Student: The target is the ribosomal protein S18 acetylase RimI from Pseudomonadota, or possibly one domain of it: MSTVEALTFPLLRAAWLPAEGKDLPPGLSWRDARNEDLPFFRRLYADVRATELAAIPWPDAVRQAFLDSQFTLQHQHYTTRYQPADYLVIEDAGSPIGRLYLYRNAVEANVIDIALLDAVRGRGHGSSLLRLVQRTALRDGLQSVMLHVEQRNAGARRLYERMGFTVEEDIGSHLRMRWLIAAAELS

And this is the starting binder: MDDDFDFDFDFDGLTEEEQQELRDYYKTLYRKAKSLSEKYGGLSEEKYKPIVNRFTYEYLQTFKNR

Here is the predicted structure of the unmutated complex.
């Protein structure tokens, strides 16, 4: 069933971030996601979930089918509830390594999803991408940047706290965190 | 039996329609995980329920951003 459904990205994009690559380390870049990127995003989703499902003794095909069905639901949900938005592939030297999904309104930016392959985590890529989002939000006069982080992901939470995010709400297995755009640190 | 699905998720700020959508998502996911665990490897509820909860909370966050 799930393999018959054709997933797509919306054609309309917010195009919020400035020209790609300018404020990122050499080799790190982003581009608009296309439908042909969906196989990579499925692999990325499975990679992100791998540790969580490692203890479940399902056959590989069954586990993959389960993850594919959940990816499909997430994709449909993200692309219908946030419009217009940006759906970005993150690349290192031209090779896809992650994704960054962004939505904004007049007052805030929402990092809907930020994910990198496990093999490339811990290299500063996540902070570089979030700094770009923070600078862009500041330039546009937004009031905040918002994201969610799993409570079990203490490393990401500590990184976000160092970057000035604070916990706004505990929603169970996740925390909503917000960076309030304050001028004090730069004034 | 419906209490087995733990409907005490944080519903603050959701419409009744959104709450029902979240409950339906949770029930569907929980039943799928349970069925697969019974068929392919007898994981206890202790092991698969936290996974289902995390997937459900990821889904919930998209409602609270509106």
């Amino acid at each position: 069933m799930s393999t018959v459904e054709a997933l797509t990205f919306p054609l309309l994009r917010a195009a919020w971030l400035p020209a790609e690559g300018k404020d990122l380390p050499p080799g790190l870049s982003w581009r608009d996601a296309r439908n042909e990127d969906l196989p990579f995003f499925r692999r990325l989703y499975a990679d992100v979930r791998a540790t969580e499902l490692a203890a479940i003794p399902w056959p590989d095909a069954v586990r993959q089918a389960f993850l594919d069905s959940q990816f499909t639901l997430q994709h449909q949900h993200y692309t219908t509830r946030y419009q217009p938005a940006d759906y970005l592939v993150i690349e290192d030297a031209g090779s896809p390594i992650g994704r960054l999904y962004l939505y904004r309104n007049a007052v805030e930016a929402n990092v809907i999803d930020i994910a990198l392959l496990d093999a490339v985590r811990g290299r500063g890529h996540g902070s570089s991408l979030l700094r770009l989002v923070q600078r862009t939000a500041l330039r546009d006069g937004l009031q905040s940047v918002m994201l969610h982080v799993e409570q079990r992901n203490a490393g990401a939470r500590r990184l976000y706290e160092r970057m000035g995010f604070t916990v706004e709400e505990d929603i169970g297995s996740h925390l909503r965190m917000r960076w309030l755009i304050a001028a004090a640190e730069l004034s | 039996m419906d209490d087995d699905f733990d409907f005490d998720f944080d519903f603050d700020g959701l419409t009744e329609e959104e709450q029902q959508e979240l409950r339906d998502y949770y029930k569907t996911l929980y039943r799928k995980a349970k069925s697969l665990s019974e068929k392919y490897g007898g994981l206890s509820e202790e092991k698969y329920k936290p996974i289902v909860n995390r997937f459900t909370y990821e889904y919930l966050q998209t409602f609270k951003n509106r």

Where do they meet?

Tutor: The binder's two helices and nearby loops lie across a mixed surface. The target offers a greasy patch at L53, I56, W58, V62 and F66, charges at R49 and E52, a stretch through L73, H77, R81 and Y82, and a flank around H148, S173 and H174. Every structure and binding effect we discuss is computed, not measured.

Student: The first mutant has L36F, Y40H and N53D. Binder L36 rests on target W58 and V62, Y40 on those and P59, and N53 only grazes S173. Real talk, is this bad news for binding?

Tutor: Yes, predicted binding suffers badly, and no reliable pose emerges. A bulkier ring and a more polar one may fit the greasy patch poorly, but the swaps can't be judged separately.

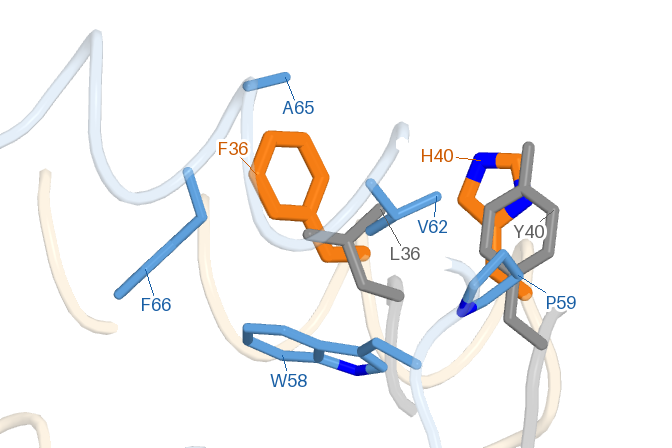
L36F and Y40H near target W58, P59 and V62, with old side chains gray, new ones orange and target residues blue. The close-ups each come from a single predicted structure, whose polar contacts are dashed; the text follows the consensus of the predictions, so the two can differ.

Student: Binder R54 pairs with target E52 and sits near the like-charged R152. F55 lies against R49, F66 and Q70, and L60 has no steady partner. How would binding shift with R54F, F55L and L60I?

Tutor: It would likely weaken a great deal, with the binder's placement left uncertain. Phenylalanine can't form the salt bridge to E52, which is one plausible cost. The starting design remains the running best.

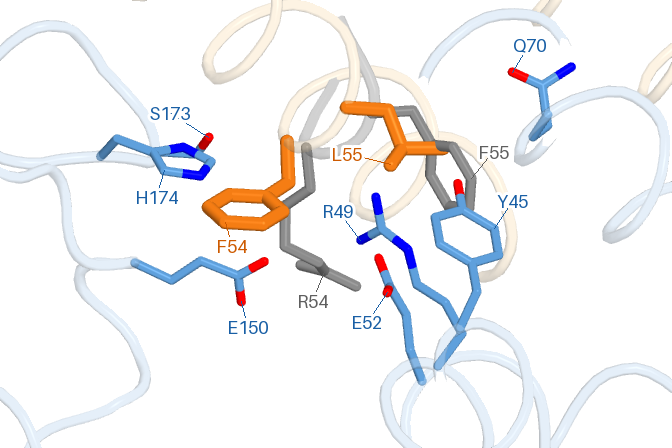
R54F and F55L laid onto the earlier design's pose, near target R49, E52 and Q70.

Student: Next are S37Y, F55M and R66Y. Binder S37 brushes target W58, F55 is as before, and R66 leans on R81 and hydrogen-bonds to its backbone. Harmful or helpful to the complex?

Tutor: Harmful, in the prediction. Without a trustworthy pose, I can only suggest that tyrosine is too large at 37 or unsuitable at 66. This doesn't tell us what methionine does alone.

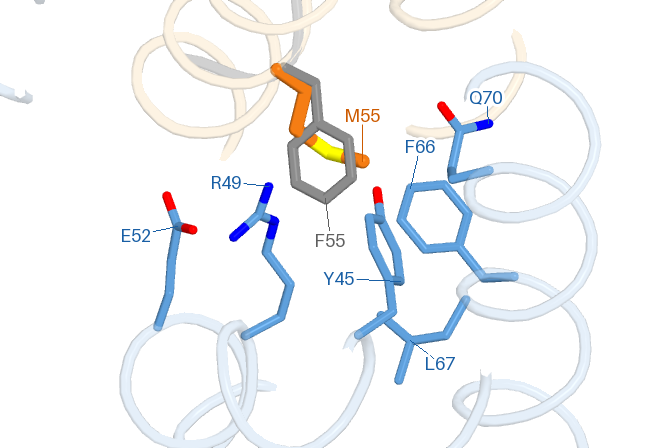
F55M near target R49, F66 and Q70.

Student: Take R66D alone, changing that same partner of target R81. Would this mutant bind less well than the running best?

Tutor: Yes, it is expected to bind far less well, and it finds no dependable position. You might think an acid would welcome R81, so charge alone doesn't explain it. Perhaps arginine's reach and its hydrogen bond to the target backbone matter more.

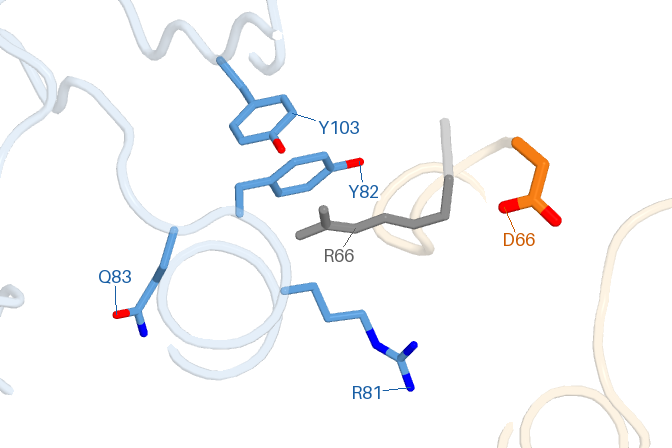
R66D near target R81, Y82 and Q83.

Student: Binder Y25 touches target L73 and hydrogen-bonds to Q70, L29 sits on F66, and F55 meets R49, F66 and Q70. Rate Y25F, L29F and F55Y: helps, hurts or neutral?

Tutor: Hurts, heavily, by the prediction, and the docking is unresolved. Positions 29 and 55 both face target F66, so enlarging both may crowd it. Position 25 also gives up its hydroxyl.

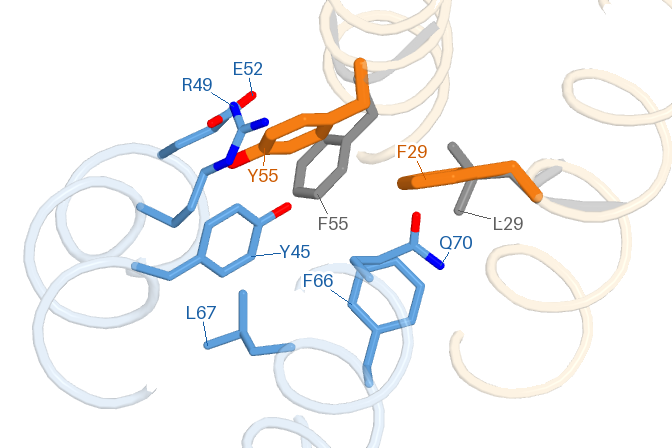
F55Y and L29F laid onto the earlier design's pose, near target R49, F66 and Q70.

Student: Binder Y40 covers target W58, P59 and V62, Y57 lies along I171, G172 and S173, and F63 touches H77 and R81. So if I introduce Y40H, Y57H and F63G, does binding go down?

Tutor: Yes, predicted binding drops steeply, with no convincing arrangement. Glycine removes a whole packing side chain and tends to loosen a helix. Y40H has now appeared in two losing mutants, though never by itself.

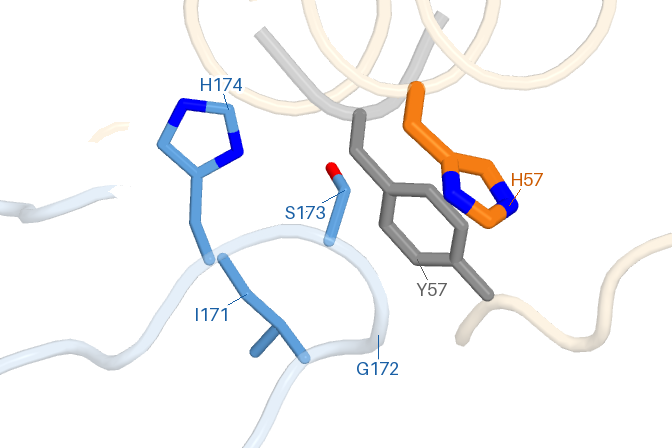
Y57H near target I171, G172, S173 and H174.

Student: Now L29K, E58Y and F63K. Binder L29 contacts target F66, and F63 contacts H77 and R81. E58 forms a salt bridge with R49 and a hydrogen bond with Q74, close to the acidic D113. Is that bad news?

Tutor: Yes, modelled binding suffers greatly, and the complex is too uncertain to inspect. Each swap is suspect: one puts charge by a greasy ring, one removes R49's partner, and one brings a positive charge toward R81.

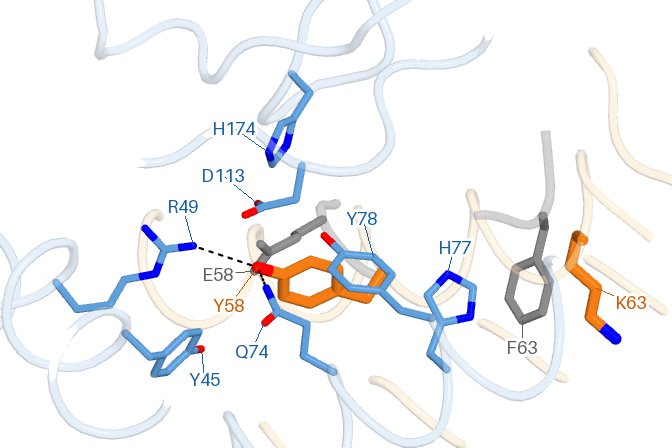
E58Y and F63K, with target R49, Q74, H77 and Y78.

Student: Binder T62 hydrogen-bonds to target H77 and nestles against it and Y78. How would binding shift with just T62R?

Tutor: It would likely weaken. There's no reliable structure to read, but a long, charged arginine probably doesn't fit where a small hydroxyl side chain meets those rings.

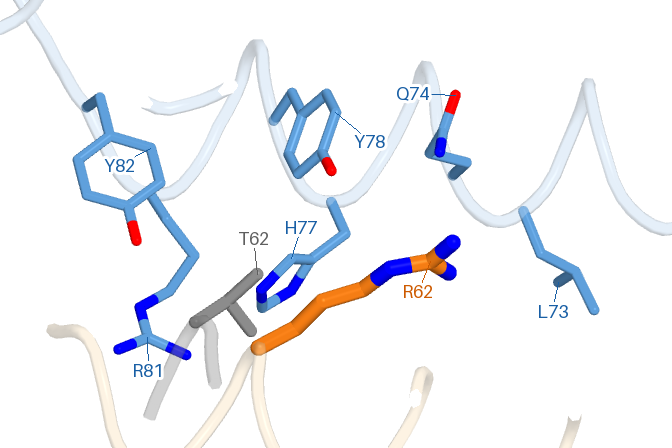
T62R near target H77, Y78, R81 and Y82.

Student: What about E21Q, F55L and E58Q? Binder E21 pairs with target R81, E58 pairs with R49, and F55 sits by R49, F66 and Q70. Harmful or helpful?

Tutor: Very harmful, as computed, with no settled pose. Glutamine keeps glutamate's size but loses its charge, so weaker attraction to the target arginines is a reasonable guess. F55L could contribute too.

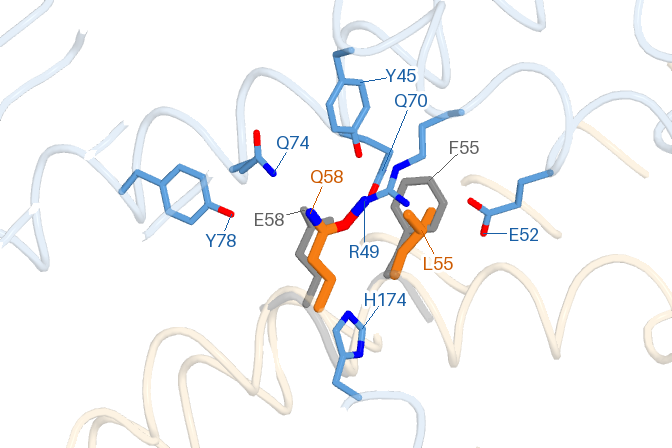
F55L and E58Q near target R49, Q70 and Q74.

Student: Binder L36 touches target W58 and V62, F55 has its usual neighbours, and Y59 rests on H77. Would the L36V, F55Y and Y59H mutant bind less well than the running best?

Tutor: Yes, much less well in the prediction, which can't place it with confidence. Valine may fall short of the greasy patch, or the added hydroxyl at 55 may lack room. We still keep the starting design.

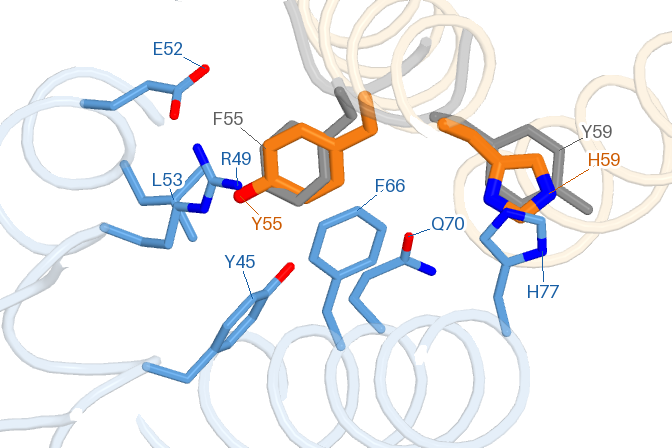
F55Y and Y59H, with target R49, F66, Q70 and H77.

Student: Binder Y57 lies along target I171, G172 and S173. Rate Y57N on its own.

Tutor: It helps predicted binding and becomes the running best. N57 touches only S173. Elsewhere, binder Q61 gains contact with H174, and the backbones of T62 and F63 hydrogen-bond to Y82 and R81. Binder I51 loses contact with E52, R54 loses its salt bridge there, and E58 loses its bond to Q74. A small polar residue may let the end of the helix settle more closely. The earlier histidine came with other swaps, so it isn't a clean comparison.

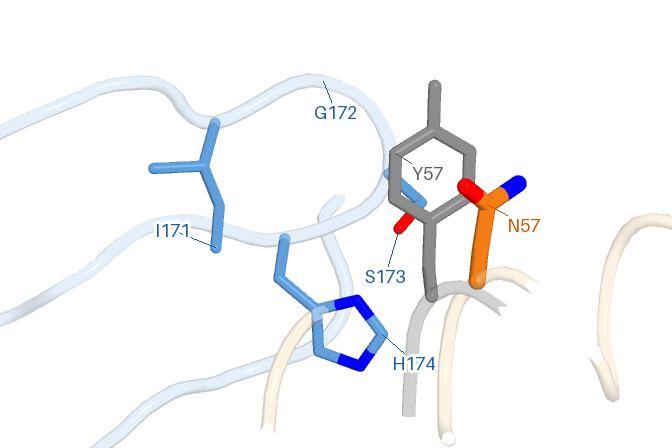
Y57N near target I171, G172, S173 and H174.

Student: Building on that, binder I51 touches target L53 and I56, Y59 touches H77, and Q61 lies against H148 and H174, hydrogen-bonding to H148. If I introduce I51V, Y59R and Q61V, does binding go down?

Tutor: No, it is predicted to go up, and all three join N57 in the running best. Each keeps its packing partners, although V61 can't make the hydrogen bond. Binder R54 regains its salt bridge to E52, while F63's backbone bond to R81 goes. Compact valines may seat the helix better, and arginine's long stem can stand in for a ring against H77. No swap earns the credit alone.

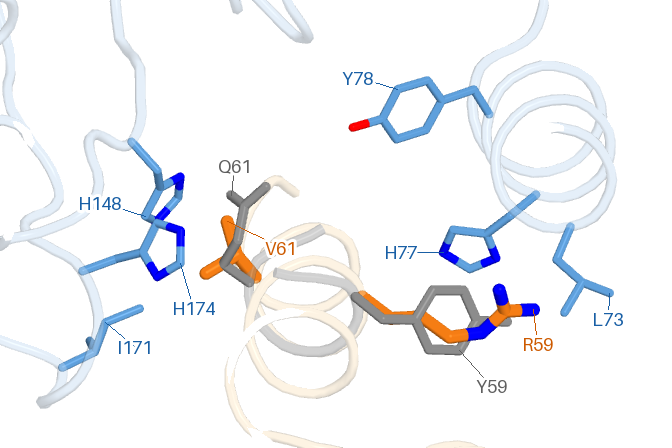
Q61V and Y59R near target L73, H77, H148 and H174.

Student: Then L29V, R54K and F55M. Binder L29 now touches target F66 and Q70, R54 pairs with E52 beside R152, and F55 meets R49, F66 and Q70. Real talk, bad news?

Tutor: No, good news: predicted binding rises, and this becomes the running best. V29 and M55 keep the same partners. K54 bridges to both E52 and E150 and is clear of R152, which probably improves the charge match. Binder A33 reaches F66 and V51 reaches E52, while Y25 loses its bond to Q70 and L43 slips off I56.

Student: But F55M was in a losing mutant earlier.

Tutor: With different companions, in a different background. A grouped result doesn't judge each member. Flexible methionine and smaller valine may share the space around F66 well, but neither is isolated here.

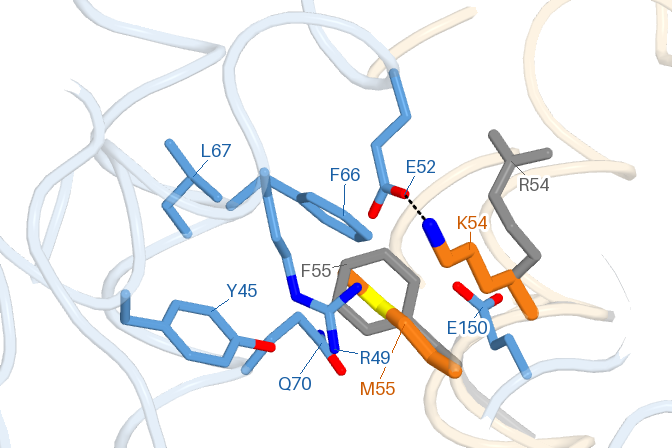
F55M and R54K near target R49, E52, F66 and E150.

Student: Binder L43 touches target P57, and F63 touches H77 and R81. T62 rests on H77 and hydrogen-bonds to it, with backbone bonds to R81 and Y82. How would binding shift with L43D, T62S and F63L?

Tutor: It would probably not shift much, so the running best stays. D43 has no lasting contact, but binder S44 takes over at P57 and K47 reaches A55 and I56. S62 still bonds to H77, R81 and Y82. L63 trades its packing for a backbone bond to R81, and binder K64 and N65 lose some contacts. The gains and losses may cancel.

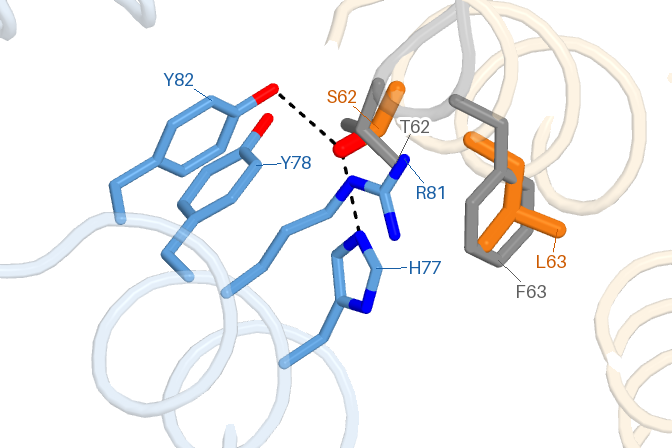
T62S and F63L near target H77, Y78, R81 and Y82.

Student: Binder Y25 now just rests on target L73. Is Y25I harmful or helpful?

Tutor: Harmful, and the predicted loss is large. I25 leaves L73 and only skims H77. Binder R59 shifts onto L73, moving its hydrogen bond from that residue's backbone to Q70's, and V51 trades E52 for F66. The bond from Y25 to Q70 was already gone, so the ring's reach and breadth seem the likelier loss.

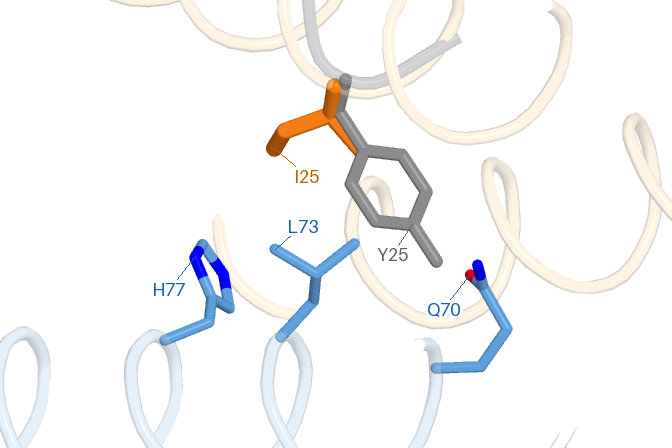
Y25I near target Q70, L73 and H77.

Student: Take T62S alone, at the threonine that meets target H77, R81 and Y82. Would it bind less well than the running best?

Tutor: No, it is expected to bind about as well, so T62 stays. Serine keeps the hydrogen bonds but loses the packing on H77. Binder F63 gains a backbone bond to R81, while K64 loses one to R176 and N65 leaves M146. Set beside T62R, this suggests a small hydroxyl side chain suits the spot and the methyl is optional.

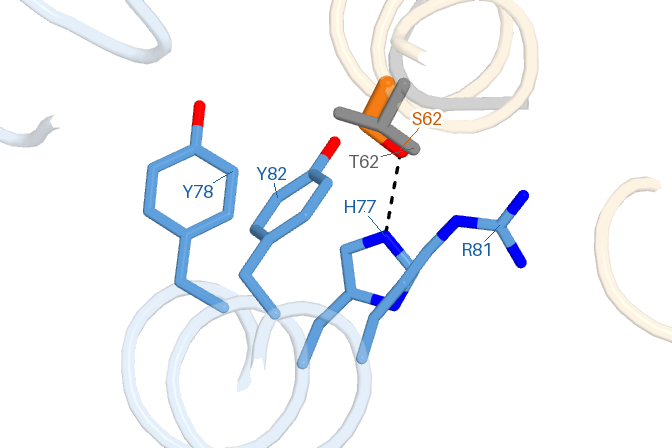
T62S near target H77, Y78, R81 and Y82.

Student: Which design comes out best overall?

Tutor: The one carrying L29V, I51V, R54K, F55M, Y57N, Y59R and Q61V. It is predicted to bind far better than the start, with a confidently modelled interface: MDDDFDFDFDFDGLTEEEQQELRDYYKTVYRKAKSLSEKYGGLSEEKYKPVVNKMTNERLVTFKNR

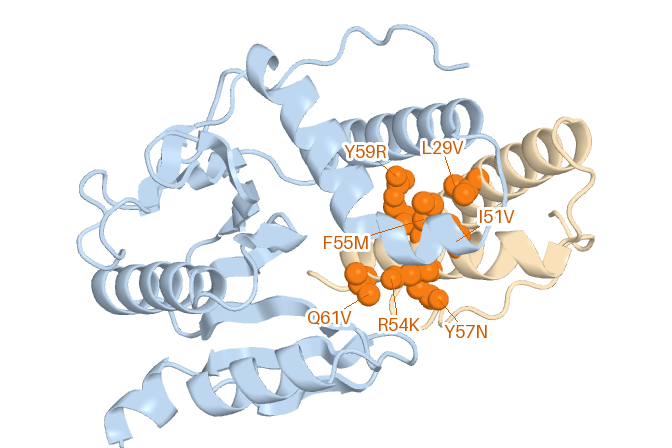
The whole final complex, with the target pale blue, the binder pale orange and side chains that differ from the start as orange spheres.

Student: So what does this target want from a binder?

Tutor: The predictions favor nonpolar cover for its greasy patch, from binder V29, A33, L36, Y40, V51 and M55, and a tyrosine at 25 against target L73. They favor matched charges, with binder K54 facing E52 and E150, and E58 facing R49. Along the second helix, they favor small polar N57 by target S173, R59 against H77, compact V61 against H148 and H174, and threonine or serine at 62.

The clearest things to avoid, each predicted from a single swap, are isoleucine at 25, arginine at 62 and aspartate at 66, along with keeping tyrosine at 57. Adding bulk around target W58 and F66 or removing the binder's salt bridges also looks unfavorable, though that evidence comes only from grouped swaps.